# Designing a minibinder against the uncharacterized 14.6 kDa protein in the sodA1 3' region

Our target was the uncharacterized 14.6 kDa protein in the sodA1 3' region of Leptolyngbya boryana.

Target sequence: MQTLAQMDILVVDDDPDTRDLLRFMLEDEGAIVTVAPNAKEALSLLERELPKLLVSDVAMPEMDGFELIGRVRELPKGETLPAIALTAYAREEDRQAALRSGFNDYLTKPVDPLELIRLVQQYCLAFPPDA

Starting binder: STVRITIRFEGDDPEQLRQAVEWILRIAEMLGLDVEVRVEGDTVTIEIRGLSPREAGAIRAWVRIIAKSLGLEVRVEIEED

Computed backbone of the complex, before any changes:
Amino acid sequence: MQTLAQMDILVVDDDPDTRDLLRFMLEDEGAIVTVAPNAKEALSLLERELPKLLVSDVAMPEMDGFELIGRVRELPKGETLPAIALTAYAREEDRQAALRSGFNDYLTKPVDPLELIRLVQQYCLAFPPDA
Amino acid sequence: STVRITIRFEGDDPEQLRQAVEWILRIAEMLGLDVEVRVEGDTVTIEIRGLSPREAGAIRAWVRIIAKSLGLEVRVEIEED
Repeated sequence: MQTLAQMDILVVDDDPDTRDLLRFMLEDEGAIVTVAPNAKEALSLLERELPKLLVSDVAMPEMDGFELIGRVRELPKGETLPAIALTAYAREEDRQAALRSGFNDYLTKPVDPLELIRLVQQYCLAFPPDA
Repeated sequence: STVRITIRFEGDDPEQLRQAVEWILRIAEMLGLDVEVRVEGDTVTIEIRGLSPREAGAIRAWVRIIAKSLGLEVRVEIEED
């Protein structure tokens, strides 16, 4: 069943196994997935065209996910782009830091595939593209 | 053509081995895959058949993530069905 058909999703993570897994799982639900191995490439893609949803690792070298989301929120229409953070930390302080930085929600690593799909569906289906 | 993947987790902490199986079963359920699990001492062997090569690659990636997260040794073999 393809619950994410036609949904453009950008996945940012410096771990190639994580990129491969998330791409596969989201594409299996029908999404159109673009991957970026770091925040600089992600920002270049985002400046050209916003996806329906951003899923980004927080802990990345050089430009981390907090800086990335800050830049995204300054882009035209970027202030309302749904964004999910991937974080190794489950503490309430870490959740609040992700939300204060501009993410809408978060998932702890290692990512639960069922929780990932559920959360992505929530944001993609609740926030249709700019029509 | 389809492939099968054989996954062997090894570790001396039964809880970490149990968690690895739980994570694999979640992916298998999501993808509608039949999974065989065998437990022999400190080794858990998981076999999944009927995969496309793309599906097998995704499972291999997930398995490596799980092993790193849980501190387990893992071997993965992919063979033609």

All the structures and outcomes here were computed, and none was checked by experiment.

## 1. G57D

Let's begin with G57D, which was predicted to be neutral. Position 57 sat in the binder's second helix, and neither glycine nor aspartate made a lasting contact with the target from there. The added negative charge apparently had little to attract or repel, and we stayed with the starting design.

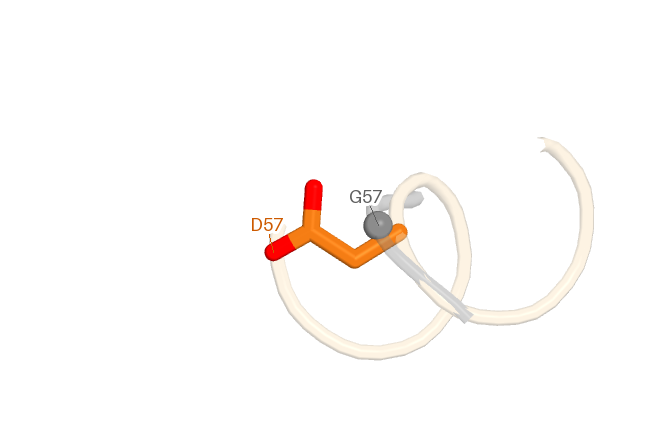
G57D, with the old residue in gray and the new one in orange; target residues, blue in these close-ups, are too distant to appear here. Throughout, dashed lines are the polar contacts of just the one model drawn; the text follows the consensus of the predictions, so the two can differ.

## 2. R26H

R26H, in the first helix, scored level with the starting design. The arginine had formed a salt bridge with the target's D112, and histidine held the same partner through a hydrogen bond.

Around it, contacts were traded. The binder's W62 gained a hydrogen bond to the backbone of target V111, and its I66 met target P110. Meanwhile, binder M30, L31 and R54 let go of target P113, F24 and E27, respectively. Gains and losses may simply have cancelled, and R26 stayed.

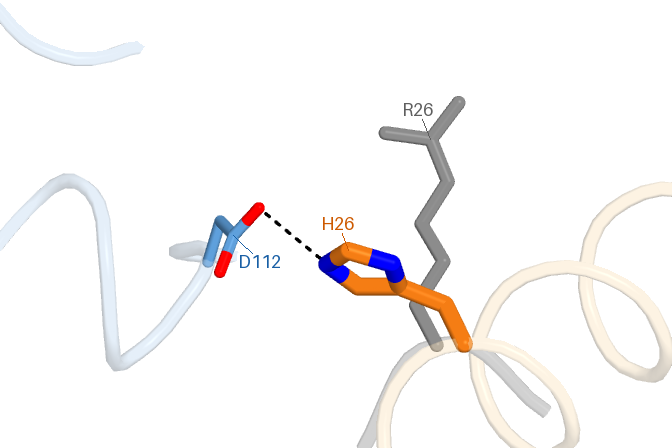
R26H beside the target's D112, with the old binder superimposed on the new pose.

## 3. G57M

Back at position 57, G57M scored far above the starting design. Why? The contacts didn't tell us. Methionine found no steady partner on the target, and the only difference elsewhere was that binder M30 slipped away from target P113.

Methionine favors a helix much more than either glycine or aspartate, so it may have steadied the second helix, though that is only an inference. This mutant became the best design so far.

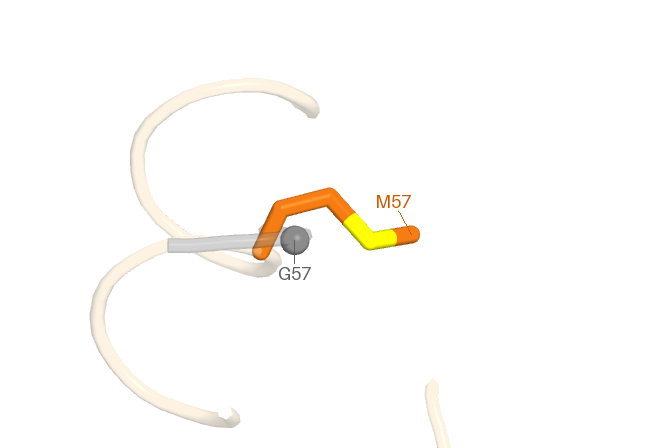
G57M, with no target residue near enough to be shown.

## 4. K68M

K68M was predicted to be strongly deleterious. From the second helix, the lysine had made salt bridges with the target's D15 and D17. With methionine there, the binder could not be placed reliably, so we had no new contacts to read. Methionine has much of lysine's length and none of its charge, which suggested that the charge mattered beside this acidic patch. We kept the lysine.

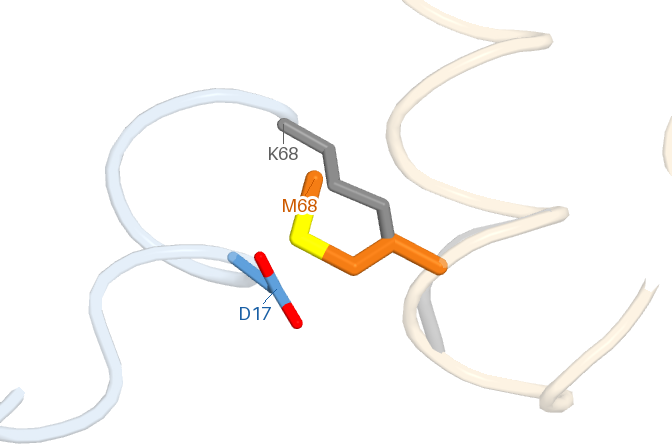
K68M near the target's D17, with the old binder overlaid on the new pose.

## 5. K68R

What about K68R? It scored about the same as the best design so far. Arginine preserved the salt bridges to target D15 and D17, while binder R26 and M30 picked up contacts with target L114 and P113, respectively. Set beside the methionine result, this suggested that either positive side chain could serve here. With no advantage to the swap, K68 remained.

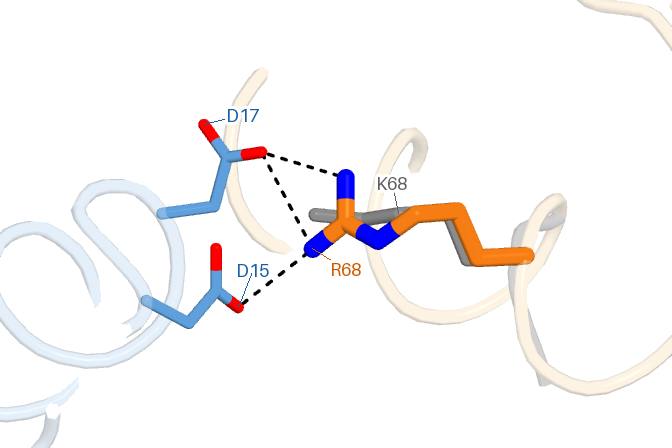
K68R with the target's D15 and D17.

## 6. R64Y

One helical turn away, R64Y fell far below the best design so far. The arginine had both rested against the target's D17 and paired with its charge. The tyrosine mutant gave no trustworthy model of the complex. A rigid, neutral ring cannot replace a salt bridge, and that loss was a plausible cause. The change was dropped.

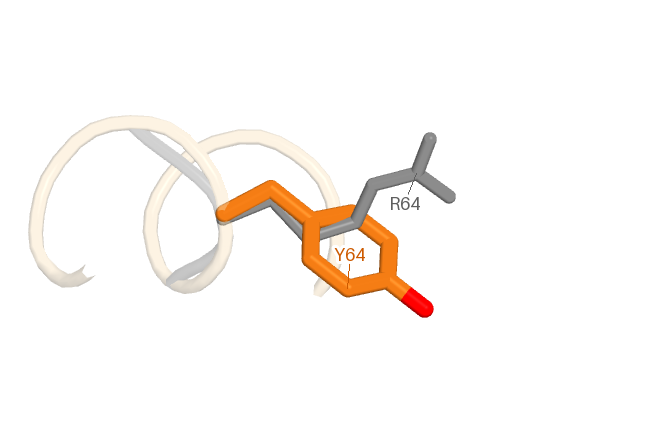
R64Y, with the old binder aligned to the new pose and no target residue within drawing range.

## 7. I27M

In the first helix, I27M was predicted to be strongly beneficial. Isoleucine had only grazed the target's P113, whereas methionine settled against its L21. There were adjustments nearby as well: binder W23 shifted from target D112 to P110, and binder W62 came into contact with D112.

Notice that both side chains are hydrophobic, so the difference probably lay in shape. The longer, unbranched methionine could reach a nonpolar surface that isoleucine had missed. M27 joined M57 in the best design so far.

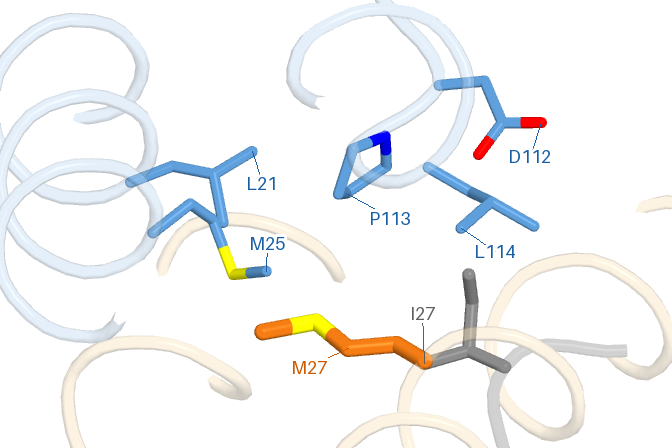
I27M among the target's L21, M25, D112, P113 and L114.

## 8. R26K/M30V/R64Y

The combination R26K/M30V/R64Y scored far below the best design so far. Beforehand, binder R26 had paired with target D112, binder M30 had lain against target M25 and L114, and binder R64 had paired with target D17. Afterward, the binder's position was too uncertain to interpret.

R64Y had been very costly by itself and may have been enough to explain this, so we couldn't judge the other two changes. None was carried forward.

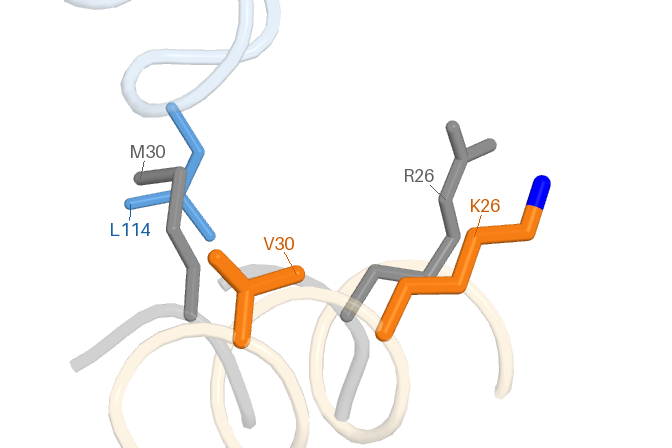
M30V and R26K near the target's L114, with the old binder superimposed on the new pose.

## 9. M30I/I65Y

For M30I/I65Y, the prediction was strongly deleterious. The binder's M30 had touched target M25 and L114, while its I65, in the second helix, had nestled among target D17, T18, L21 and P110. No dependable arrangement emerged for the mutant.

Tyrosine may have been too large for that enclosed spot, or isoleucine may have lacked the reach needed at position 30. We couldn't separate the two, and both were set aside.

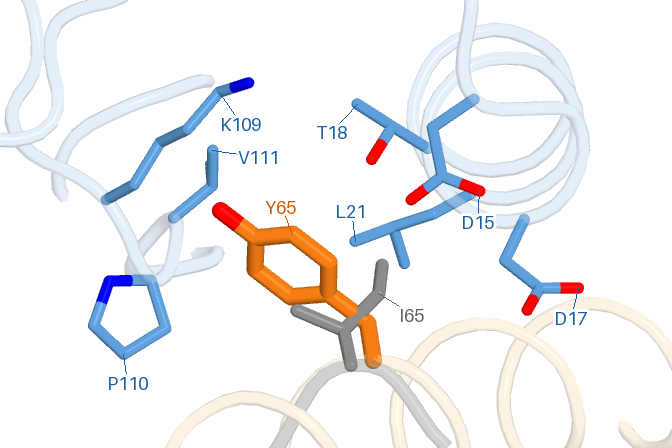
I65Y surrounded by target residues including D17, T18, L21 and P110.

## 10. R54M/A58V

R54M/A58V landed far below the best design so far. Both original residues, on neighboring turns of the second helix, had leaned on the target's F24, and R54 had also made a salt bridge with target E27. The mutant's placement was unreliable.

Two explanations were open at this point: methionine removed a charge, and valine put a branched side chain where a small alanine had fitted against an aromatic ring. Neither change was kept.

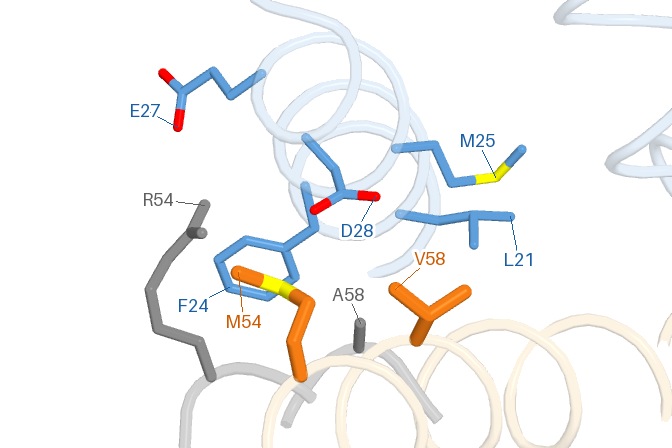
A58V and R54M with the target's L21, F24, M25, E27 and D28.

## 11. M30Y/E55Q/S69F

M30Y/E55Q/S69F scored slightly above the best design so far. At binder position 30, tyrosine retained methionine's contacts with target M25 and L114, extended to I117, and hydrogen-bonded to E29. That chemistry suits a hydrophobic patch with an acidic rim, since the ring can cover the patch while the hydroxyl meets the edge.

In the second helix, Q55 rested on target F24 as the glutamate had, and F69 took over serine's contact with target P110. It's tempting to credit the tyrosine, but no mutant tested it alone. All three changes went forward together.

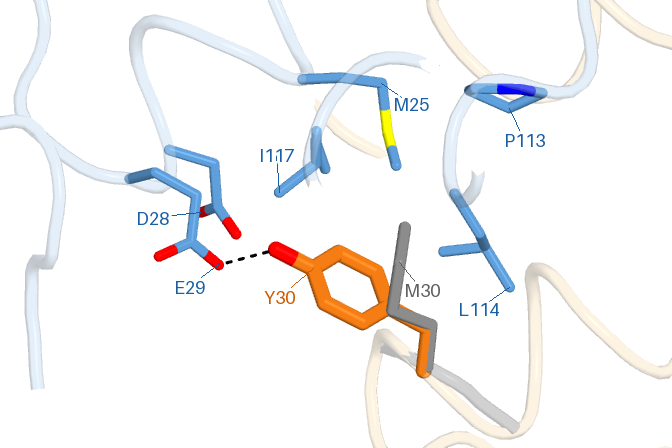
M30Y with the target's M25, D28, E29, P113, L114 and I117.

## 12. R54F/A61Y/I65Q

Along the second helix, R54F/A61Y/I65Q was predicted to be highly deleterious. The binder's R54 had engaged target F24 and E27, its A61 had sat against target D17 and L21, and its I65 had touched target D17, T18 and L21. The mutant yielded no credible docked structure.

Perhaps tyrosine crowded a space sized for alanine, or polar glutamine made a poor partner for the target's L21. The cause remained unresolved, and we retained the original residues.

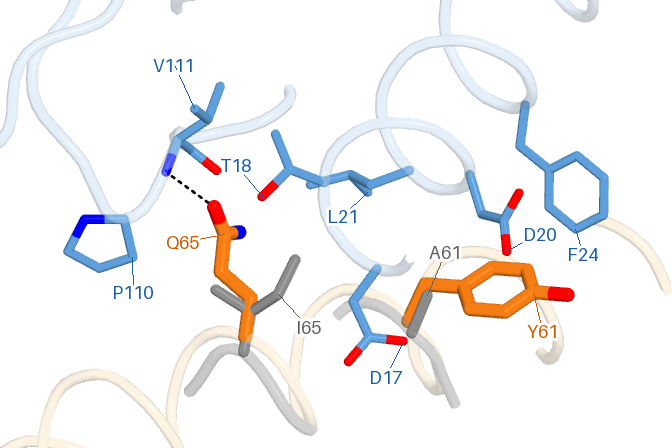
I65Q and A61Y facing target residues including D17, T18, D20, L21 and F24.

## 13. R54M

R54M on its own was predicted to be neutral. Methionine stayed against the target's F24 but gave up the salt bridge to E27. Elsewhere, binder M27 reached target P113, and binder Y30 touched target M1 and hydrogen-bonded to D28. Binder A61 and W62 lost their contacts with target L21 and D112, respectively.

So that salt bridge looked dispensable. Think back to R54M/A58V: valine now seemed the likelier source of trouble, although the surrounding design had changed in between. With nothing gained, R54 stayed.

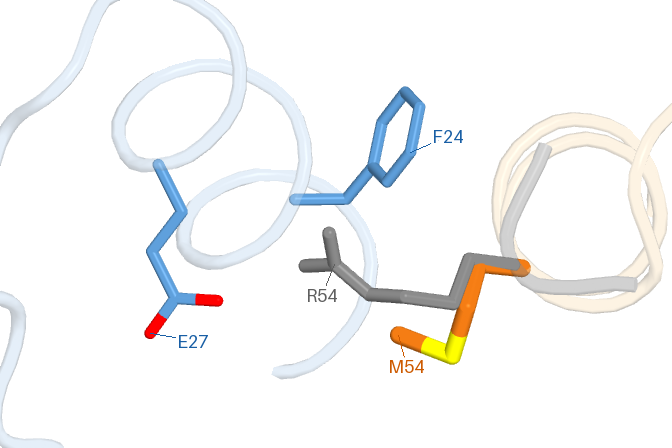
R54M beside the target's F24 and E27.

## 14. L31M/R64D

L31M/R64D scored below the best design so far. In the first helix, M31 kept leucine's contact with the target's F24. At binder position 64, however, aspartate put a negative charge close to target D17, where arginine had offered a salt bridge. Binder M27 and A61 also lost touch with target L21, while M27 gained target P113 and binder Y30 hydrogen-bonded to target D28.

Charge repulsion was the natural suspect, though neither change was tested alone. Both were discarded.

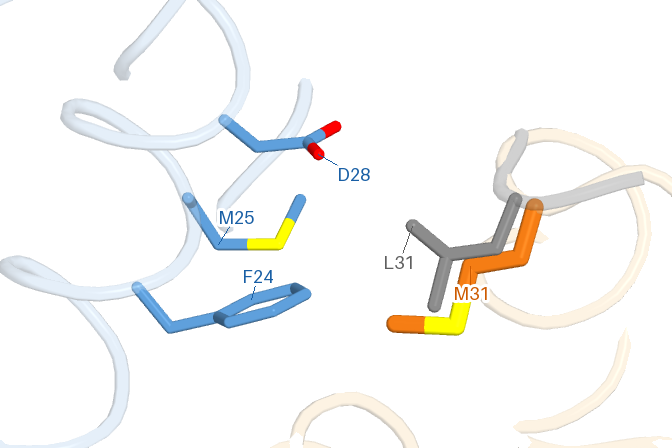
L31M with the target's F24, M25 and D28.

## The best design and what the target wants

The best design overall carried I27M/M30Y/E55Q/G57M/S69F. It scored far above the start, and its interface was predicted with confidence.

Final binder: STVRITIRFEGDDPEQLRQAVEWILRMAEYLGLDVEVRVEGDTVTIEIRGLSPRQAMAIRAWVRIIAKFLGLEVRVEIEED

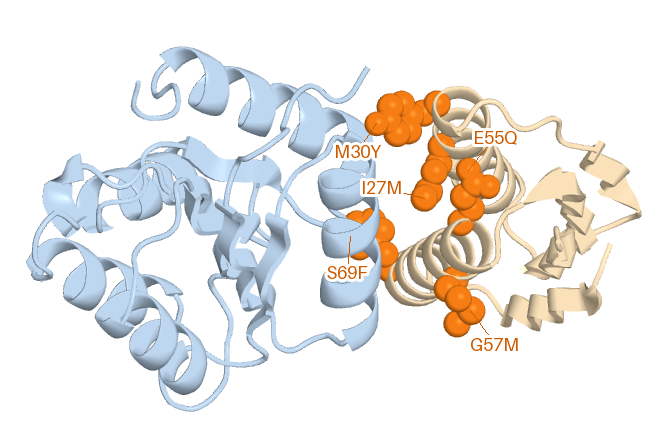
The whole final complex, with the target in pale blue, the binder in pale orange and the side chains that differ from the start as orange spheres.

So what should you take away? The predictions favored a hydrophobic center, with binder M27, A61, W62 and I65 gathered around the target's L21. At position 27, flexible methionine was much preferred to isoleucine. Binder L31, R54, Q55 and A58 surrounded target F24, and the aromatic W23, W62 and F69 covered target P110. Binder Y30 spanned target M25, L114 and I117, as part of a modestly favorable trio of changes. Methionine was also strongly favored at binder position 57, even without a steady contact.

At the edges, the predictions favored partners for the target's acidic residues: arginine at binder position 64 for D17, and arginine or histidine at 26 for D112. Lysine or arginine was preferred at 68, although its salt bridges were not evident in the final model. At 54, the charge appeared optional.

Finally, the predictions argued against removing the positive charge at binder position 64 or 68. More tentatively, because those changes came in combinations, they argued against an acid at 64, against enlarging the binder's A58 or A61, and against replacing its I65 with a bulky or polar side chain.